# Mutating a nanobody against a helix-turn-helix protein

The target is a helix-turn-helix domain-containing protein from Micrococcaceae.

Target sequence: MIVKHIKSDTPPTLPLWPDAAHELGIGRSTAYELVRTNQFPIRVLRLGKKILVSRADLNRYLGIDPDHAA

Starting nanobody, numbered sequentially along the chain: QVQLVESGGGLVQAGDSLRLACAASGIIFSLAYIGWFRQAPGKEREYIARINPVRGKTYYADSVKGRYTISRDNAKNTAYLQMNSLKPEDTANYYCAAARTAGDLTTVEEYDYWGQGTQVTVSS

Backbone model:
């Protein structure tokens, strides 16, 4: 039996600022500097001027069990 | 560049306690995974403990669970390993290590940066 992954209301990505940065406990200038210098701890997705972070990758970095992601 | 400097090692008797420190520079410490490993003479480097960034969840190898406590002080860019009830078999060179990305982080290859080590010798 194949278990289909069901989309949740939680977006699959979130903005670097303010969303991801707030969860990491870092300020705006620190967040952008880490990305600019390739020191950000999570892969980023660049869409034009927007910098996004995967929800799944951020949760893994934070040590959040999928049952506690809500 | 990134430096990790361990301190607090020394010669102690069985049953004693020691606290090791790992001072970090050149890295955003609050965002780093910090691990402790040890290497006894003639043995491979052994995973002991790690502490996650941000939320600070801790993990321990079975060989030290209940006797060792890892902690971090992000304001001082320093991690600690409190070692209690020391035994002669705990004699080893103790290494601090840092990683920037998630993983199991129980293997040497998963850590990006390493300290030079601090010797702990436990006599009976």

All structures and outcomes here are computational, so a prediction rather than an assay decides each verdict.

## Mutant 1: Y33G/P53Y

The predicted interface after Y33G/P53Y is less stable, and the parent sequence, the best design so far, stands. In the parent, Y33 of CDR1 and P53 of CDR2 both pack against target Y61, and Y33 also hydrogen-bonds to its backbone. The mutant cannot be placed reliably on the target. Glycine removes one aromatic ring, and tyrosine probably cannot replace it from a spot occupied by a compact proline.

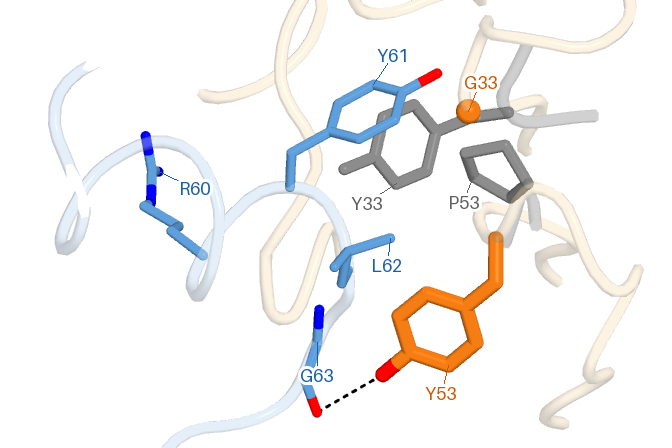
Y33G/P53Y beside target R60, Y61 and L62, with old side chains gray, new ones orange and target residues blue. Dashes in these pictures mark polar contacts in a single prediction; the text counts only contacts that most of the models share.

## Mutant 2: L31I/Y33K

L31I/Y33K is predicted to reduce affinity and is dropped. The parent's L31, in CDR1, rests on target I26 and P41 while its backbone hydrogen-bonds to target Y61. No convincing complex emerges for the mutant. Isoleucine keeps the hydrophobicity but moves the branch toward the backbone, and lysine brings a charge to the Y61 contact, so either could be responsible.

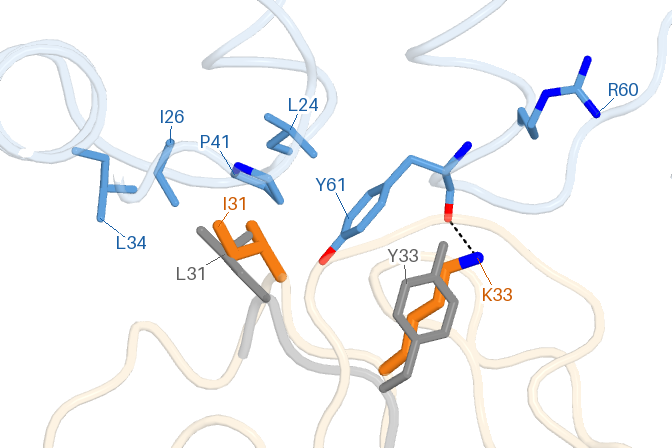
L31I/Y33K with target I26, P41 and Y61.

## Mutant 3: P53S/R100F

Modelling places P53S/R100F below the parent sequence, which stays. Serine gives up the proline ring that lies against target Y61 and may loosen CDR2. Phenylalanine cannot make the hydrogen bond that R100, in CDR3, offers target Q39. The mutant's binding mode is uncertain, so these are inferences from the parent's contacts.

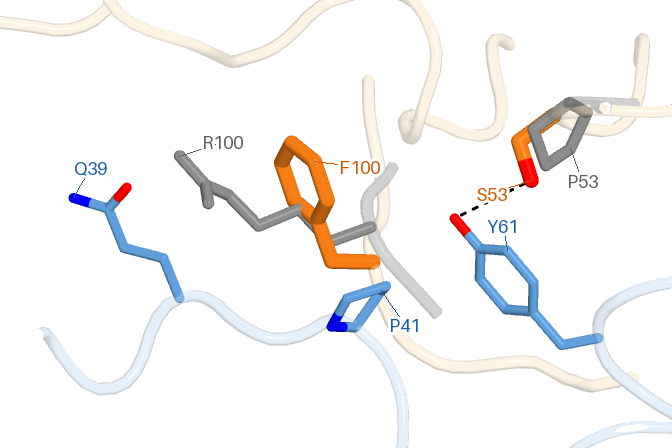
P53S/R100F near target Q39, P41 and Y61.

## Mutant 4: L31V/R100H

The modelled interface is less stable with L31V/R100H, and neither mutation is kept. Both shorten a contacting side chain: valine may fall short of target I26 and P41, and histidine lacks arginine's reach toward target Q39. There is no dependable model of this complex to show which contact suffers.

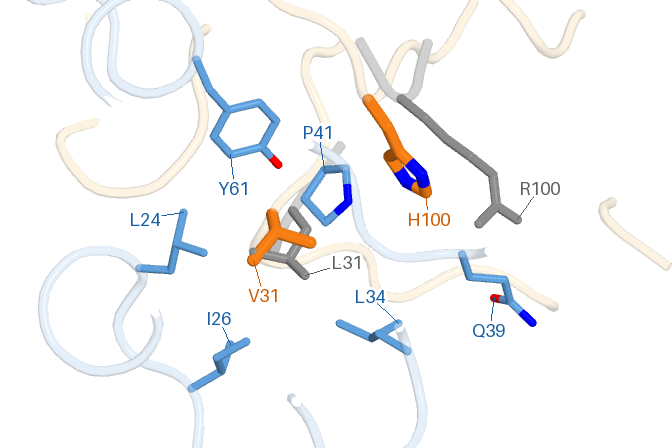
L31V/R100H with target I26, Q39 and P41.

## Mutant 5: R55W/R100F

R55W/R100F lowers the expected affinity, leaving the parent sequence in place. The nanobody's R55, in CDR2, packs on I64 in a target loop. Tryptophan is more hydrophobic, but also much broader and stiffer, while R100F again removes the hydrogen-bond donor for target Q39. The mutant finds no clear orientation, and the two effects cannot be separated.

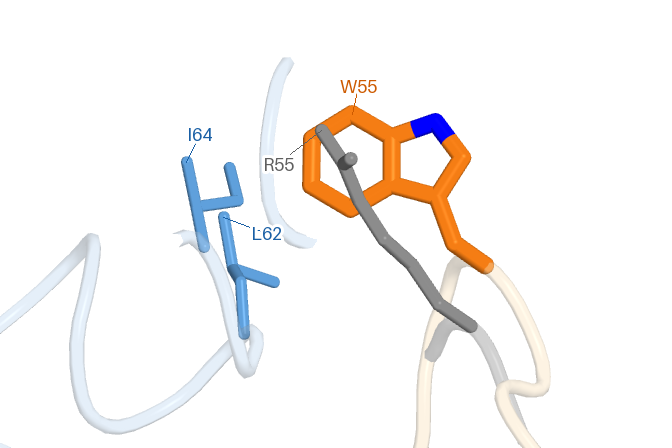
R55W, from the double mutant, beside target L62 and I64.

## Mutant 6: I28F/N52L

The prediction puts I28F/N52L above the parent sequence, and it becomes the new parent. In CDR1, I28 packs only on target L34, whereas F28 also reaches T30 in the helix and I26 in the neighboring loop. A broad ring seems well suited to covering this mostly nonpolar patch.

In CDR2, N52 just grazes target G63, and L52 extends that light contact to Y61 and L62. The added packing points to F28 as the likelier contributor, though the mutations are only tested together. In this new model, the nanobody's R100 no longer hydrogen-bonds to target Q39.

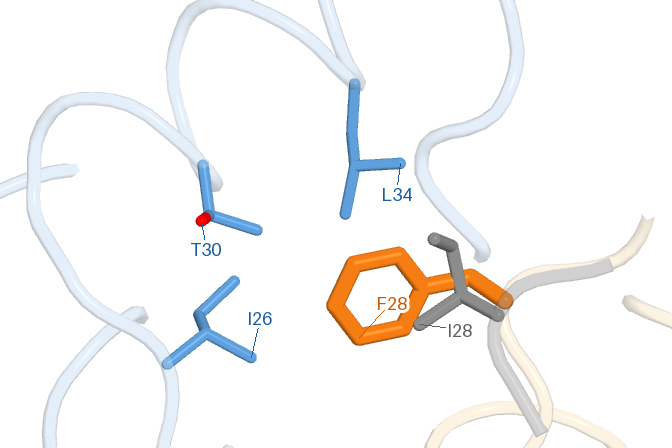
I28F, from the double mutant, against target I26, T30 and L34.

## Mutant 7: L31Y/R100A

After L31Y/R100A, the computed interface is far less stable, and the mutant is discarded with no credible bound structure. Tyrosine puts a large ring and a hydroxyl where leucine fits against target I26 and P41. The parent's R100 now only skims target N38, Q39, P41 and Y61, so crowding at position 31 is the more obvious suspect, although alanine also removes a positive charge.

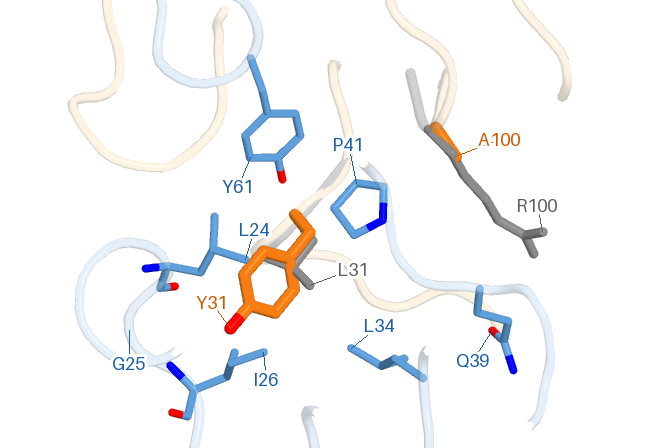
L31Y/R100A laid onto the parent's pose, near target I26, Q39, P41 and Y61.

## Mutant 8: L31V/T101L

L31V/T101L is strongly affinity-reducing in the prediction and is not retained. T101, in CDR3, has only a marginal contact with target P41, while L31 packs on both P41 and I26. Leucine at 101 adds hydrophobic surface nearby, yet the complex is not modelled with any confidence. Valine at 31 has now lost with two different partners, which hints that leucine's length matters.

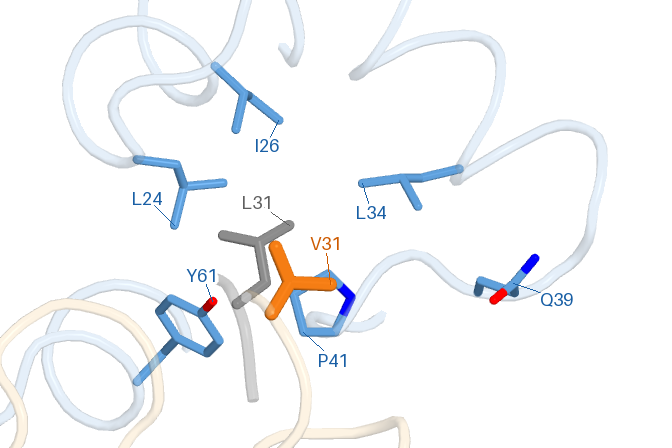
L31V, from the double mutant, with target L24, I26 and P41.

## Mutant 9: A32L/Y33I

Modelling ranks A32L/Y33I below the parent sequence, which is kept. In CDR1, L32 makes no more than the faint contact with target Y61 that alanine makes, so the extra bulk finds no new packing. I33 still packs on Y61 but loses both the aromatic ring and the hydrogen bond to the target backbone. Either loss could matter, as could the larger side chain at 32.

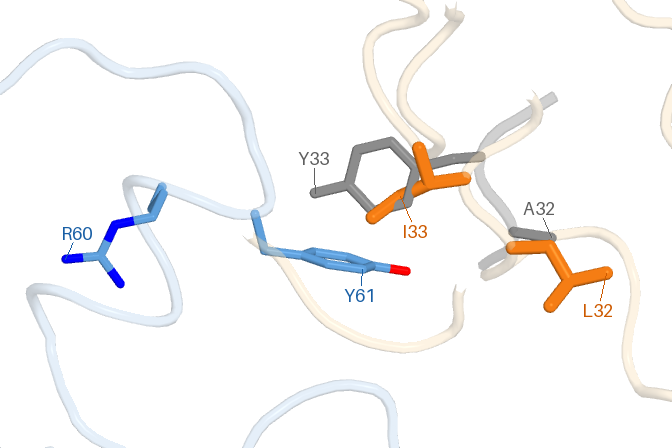
A32L/Y33I next to target R60 and Y61.

## Mutant 10: A32W/V54K

The interface is predicted to be much less stable after A32W/V54K, so both mutations are dropped. The parent's V54, in CDR2, packs against target L24 and L62, a hydrophobic setting in which a lysine charge would be costly to bury. Tryptophan at 32 may also crowd CDR1 near target Y61. The mutant's placement is too uncertain to confirm either idea.

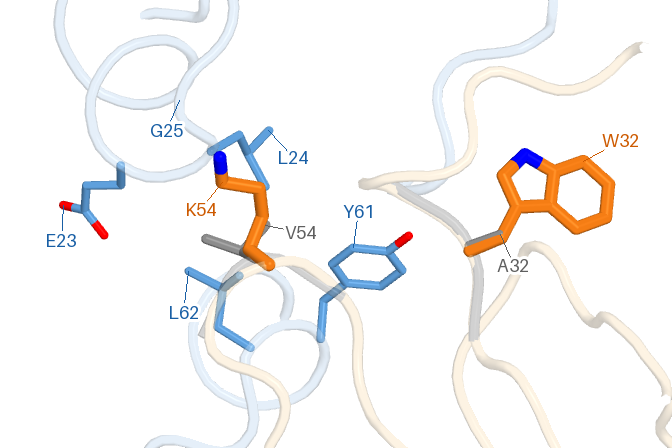
A32W/V54K with target L24, Y61 and L62.

## Mutant 11: L31D/R100Q

L31D/R100Q cuts the predicted affinity sharply, and the parent sequence remains. Aspartate is close to leucine in shape, but target I26 and P41 offer its carboxylate little to replace the water it would shed. Glutamine removes the charge from R100's glancing contact around target Q39. No reliable complex results, and the aspartate is the more plausible cause.

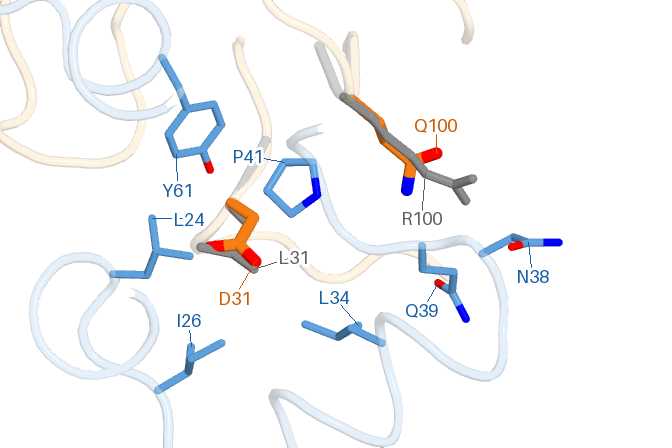
L31D/R100Q laid onto the parent's pose, with target I26, Q39 and P41.

## Mutant 12: L31V/P53I

The calculation places L31V/P53I behind the parent sequence, and it is set aside without a well-defined binding mode. Both replacements are nonpolar, but valine shortens the side chain facing target I26 and P41, and isoleucine gives up proline's backbone constraint beside target Y61. Hydrophobicity alone appears insufficient at one or both positions.

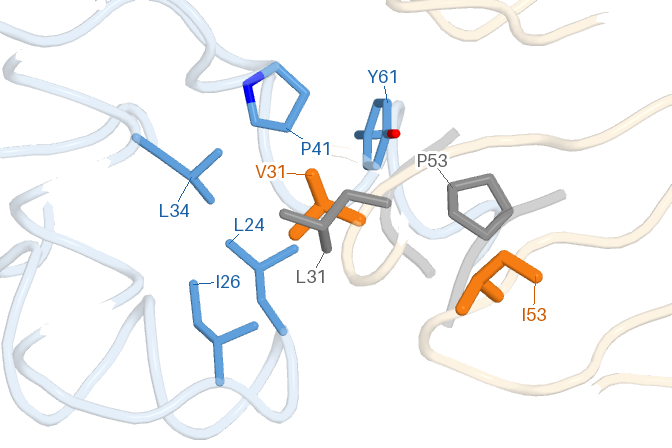
L31V/P53I near target I26, P41 and Y61.

## Mutant 13: F28L/V54T

With F28L/V54T, the modelled interface is far less stable, and the parent sequence is unchanged. Leucine is smaller than the ring that spans target I26, T30 and L34. Threonine keeps valine's shape but swaps a methyl for a hydroxyl against target L24 and L62. These modest changes may erode two hydrophobic contacts at once, though the mutant docks too uncertainly to tell.

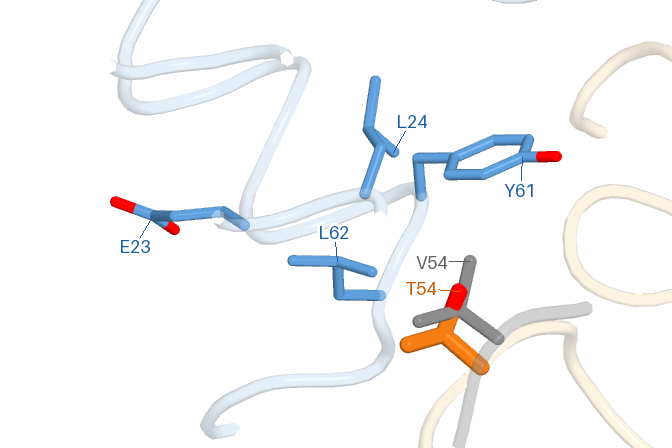
V54T, from the double mutant, beside target L24 and L62.

## Mutant 14: K57L

K57L is expected to reduce affinity and is not carried forward. The parent's K57, in CDR2, only brushes target G63, yet this one mutation leaves the complex without a trustworthy model. The contacts do not explain the loss. Lysine may contribute through its charge or simply suit an exposed position better.

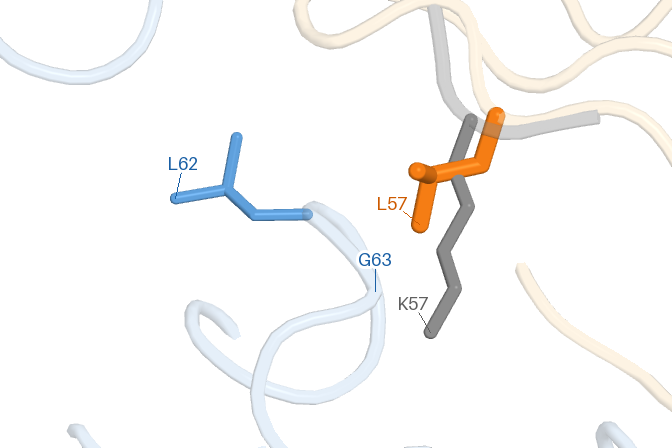
K57L near target L62 and G63.

## Mutant 15: V54Q/A102Q

The prediction leaves V54Q/A102Q far below the parent sequence, and it is rejected. Glutamine at 54 brings a polar amide to target L24 and L62. In CDR3, A102 packs against target R60, where a longer side chain may not fit. No firm pose is available, but every polar replacement of V54 has come with a large loss, always alongside a second mutation.

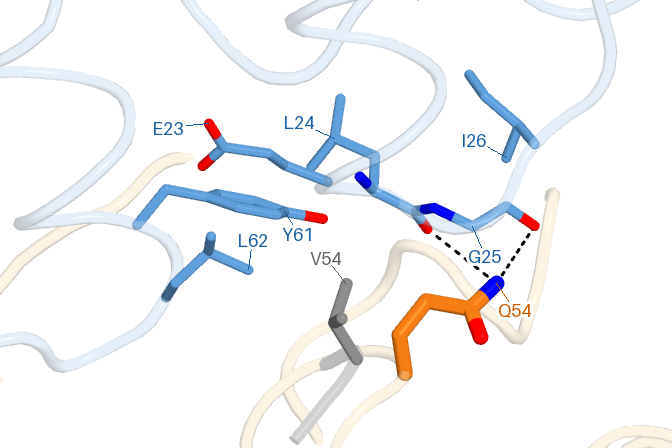
V54Q, from the double mutant, with target L24, Y61 and L62.

## Mutant 16: R55L

The computed interface after R55L is more stable, and this mutant becomes the parent sequence. Where the nanobody's R55 packs only on target I64, L55 packs on both I64 and L62. Because this is a single mutation, the gain belongs to it. A compact aliphatic side chain probably suits these two nonpolar residues better than a long, charged one, and it extends the contact that neighboring V54 makes with target L62.

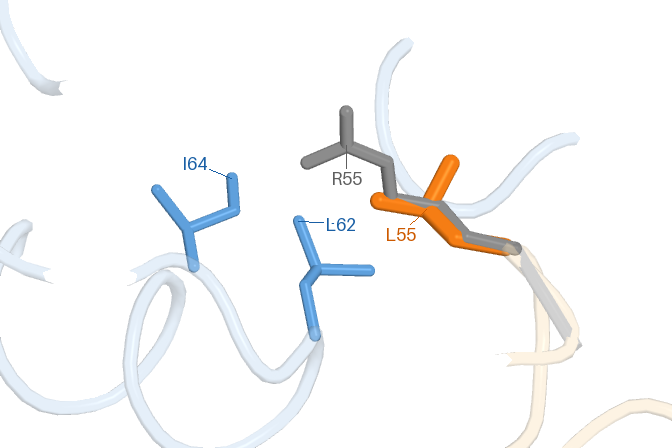
R55L against target L62 and I64.

## Mutant 17: F28Y/L55F

F28Y/L55F brings a large drop in predicted affinity, so the nanobody keeps F28 and L55. Y28 still packs on target T30 and L34 but loses I26, perhaps because the ring shifts to accommodate its hydroxyl. F55 contacts target L62 and I64 just as leucine does. The lost I26 contact is the visible difference, but a poorer fit of the bulkier ring at 55 may share the blame.

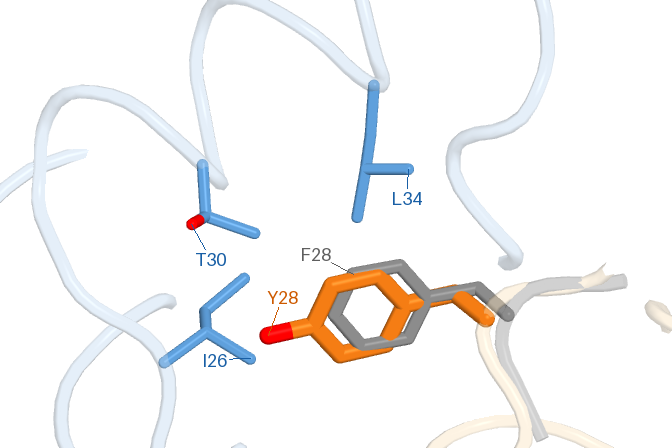
F28Y, from the double mutant, with target I26, T30 and L34.

## Mutant 18: P53E/L55P

Modelling puts P53E/L55P far below the parent sequence, which is retained. Glutamate replaces the nonpolar ring against target Y61 with a charge, while proline at 55 shortens the reach toward target L62 and I64. Moving the proline two places may also reshape CDR2, which would be consistent with the lack of a settled bound structure.

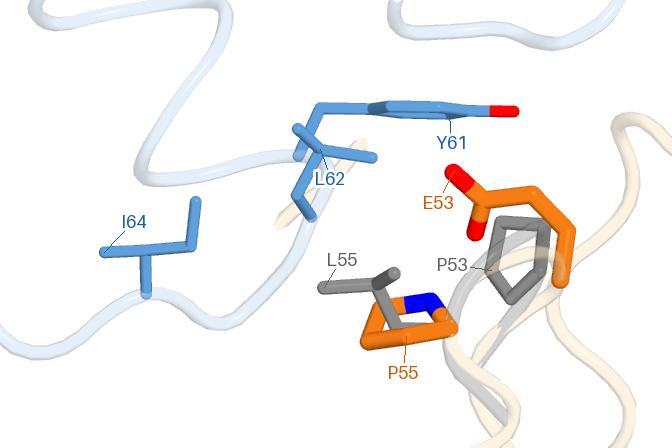
P53E/L55P laid onto the parent's pose, beside target Y61, L62 and I64.

## Mutant 19: Y33F/T101R

The predicted interface is more stable after Y33F/T101R, and both mutations are kept. F33 continues to pack on target Y61 but cannot hydrogen-bond to its backbone, so that bond is dispensable here. Set beside Y33I, this suggests that the ring matters more than the hydroxyl. In CDR3, R101 lightly touches target F40 as well as the P41 that threonine grazes. These small differences do not clearly explain the gain, and neither mutation can be credited alone.

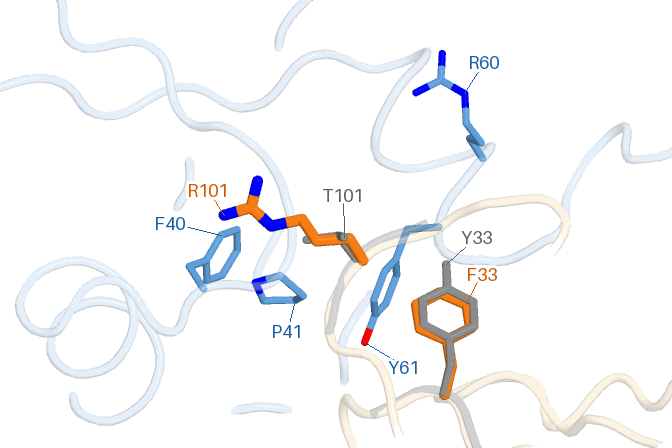
Y33F/T101R with target F40, P41, R60 and Y61.

## What this target wants from a binder

The best design overall carries I28F/Y33F/N52L/R55L/T101R. It is predicted to bind far better than the starting nanobody, with an interface modelled at moderate confidence.

Final sequence: QVQLVESGGGLVQAGDSLRLACAASGIFFSLAFIGWFRQAPGKEREYIARILPVLGKTYYADSVKGRYTISRDNAKNTAYLQMNSLKPEDTANYYCAAARRAGDLTTVEEYDYWGQGTQVTVSS

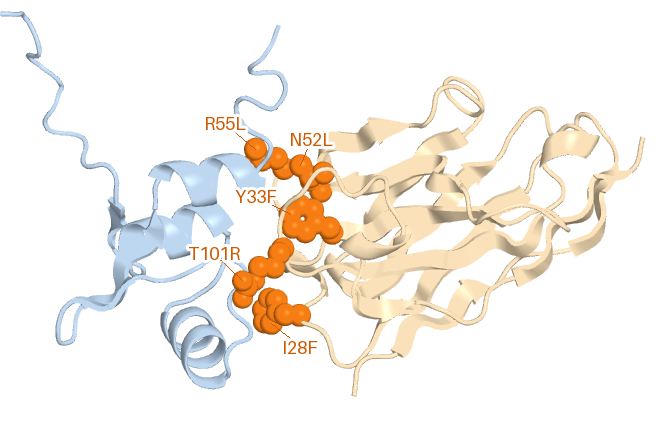
The final complex, with the target pale blue, the nanobody pale orange and the side chains that differ from the start as orange spheres.

The predictions favor a largely hydrophobic interface built by CDR1 and CDR2 around target Y61. In CDR1, phenylalanine at 28 covers target I26, T30 and L34. Leucine at 31 packs on target L24, I26 and P41 while its backbone hydrogen-bonds to Y61, and no mutant that replaces it improves. Position 33 appears to prefer an aromatic ring against Y61, with the hydroxyl optional.

In CDR2, the models favor proline at 53 against target Y61, a small nonpolar valine at 54 against L24 and L62, and leucine at 55, whose packing in the final model is on L62. CDR3 contributes less, chiefly the small A102 against target R60. The nanobody's L52 and R101 arrive in improved mutants, but their individual value is unknown.

The predictions argue against polar or charged side chains at 31, 53 and 54, extra bulk at 32, aromatic rings at 55, and trading F28 for leucine or tyrosine. Most of these warnings come from double mutants and remain tentative. K57L loses on its own, so added hydrophobicity seems worthwhile only where the side chain has a nonpolar target surface to fit against.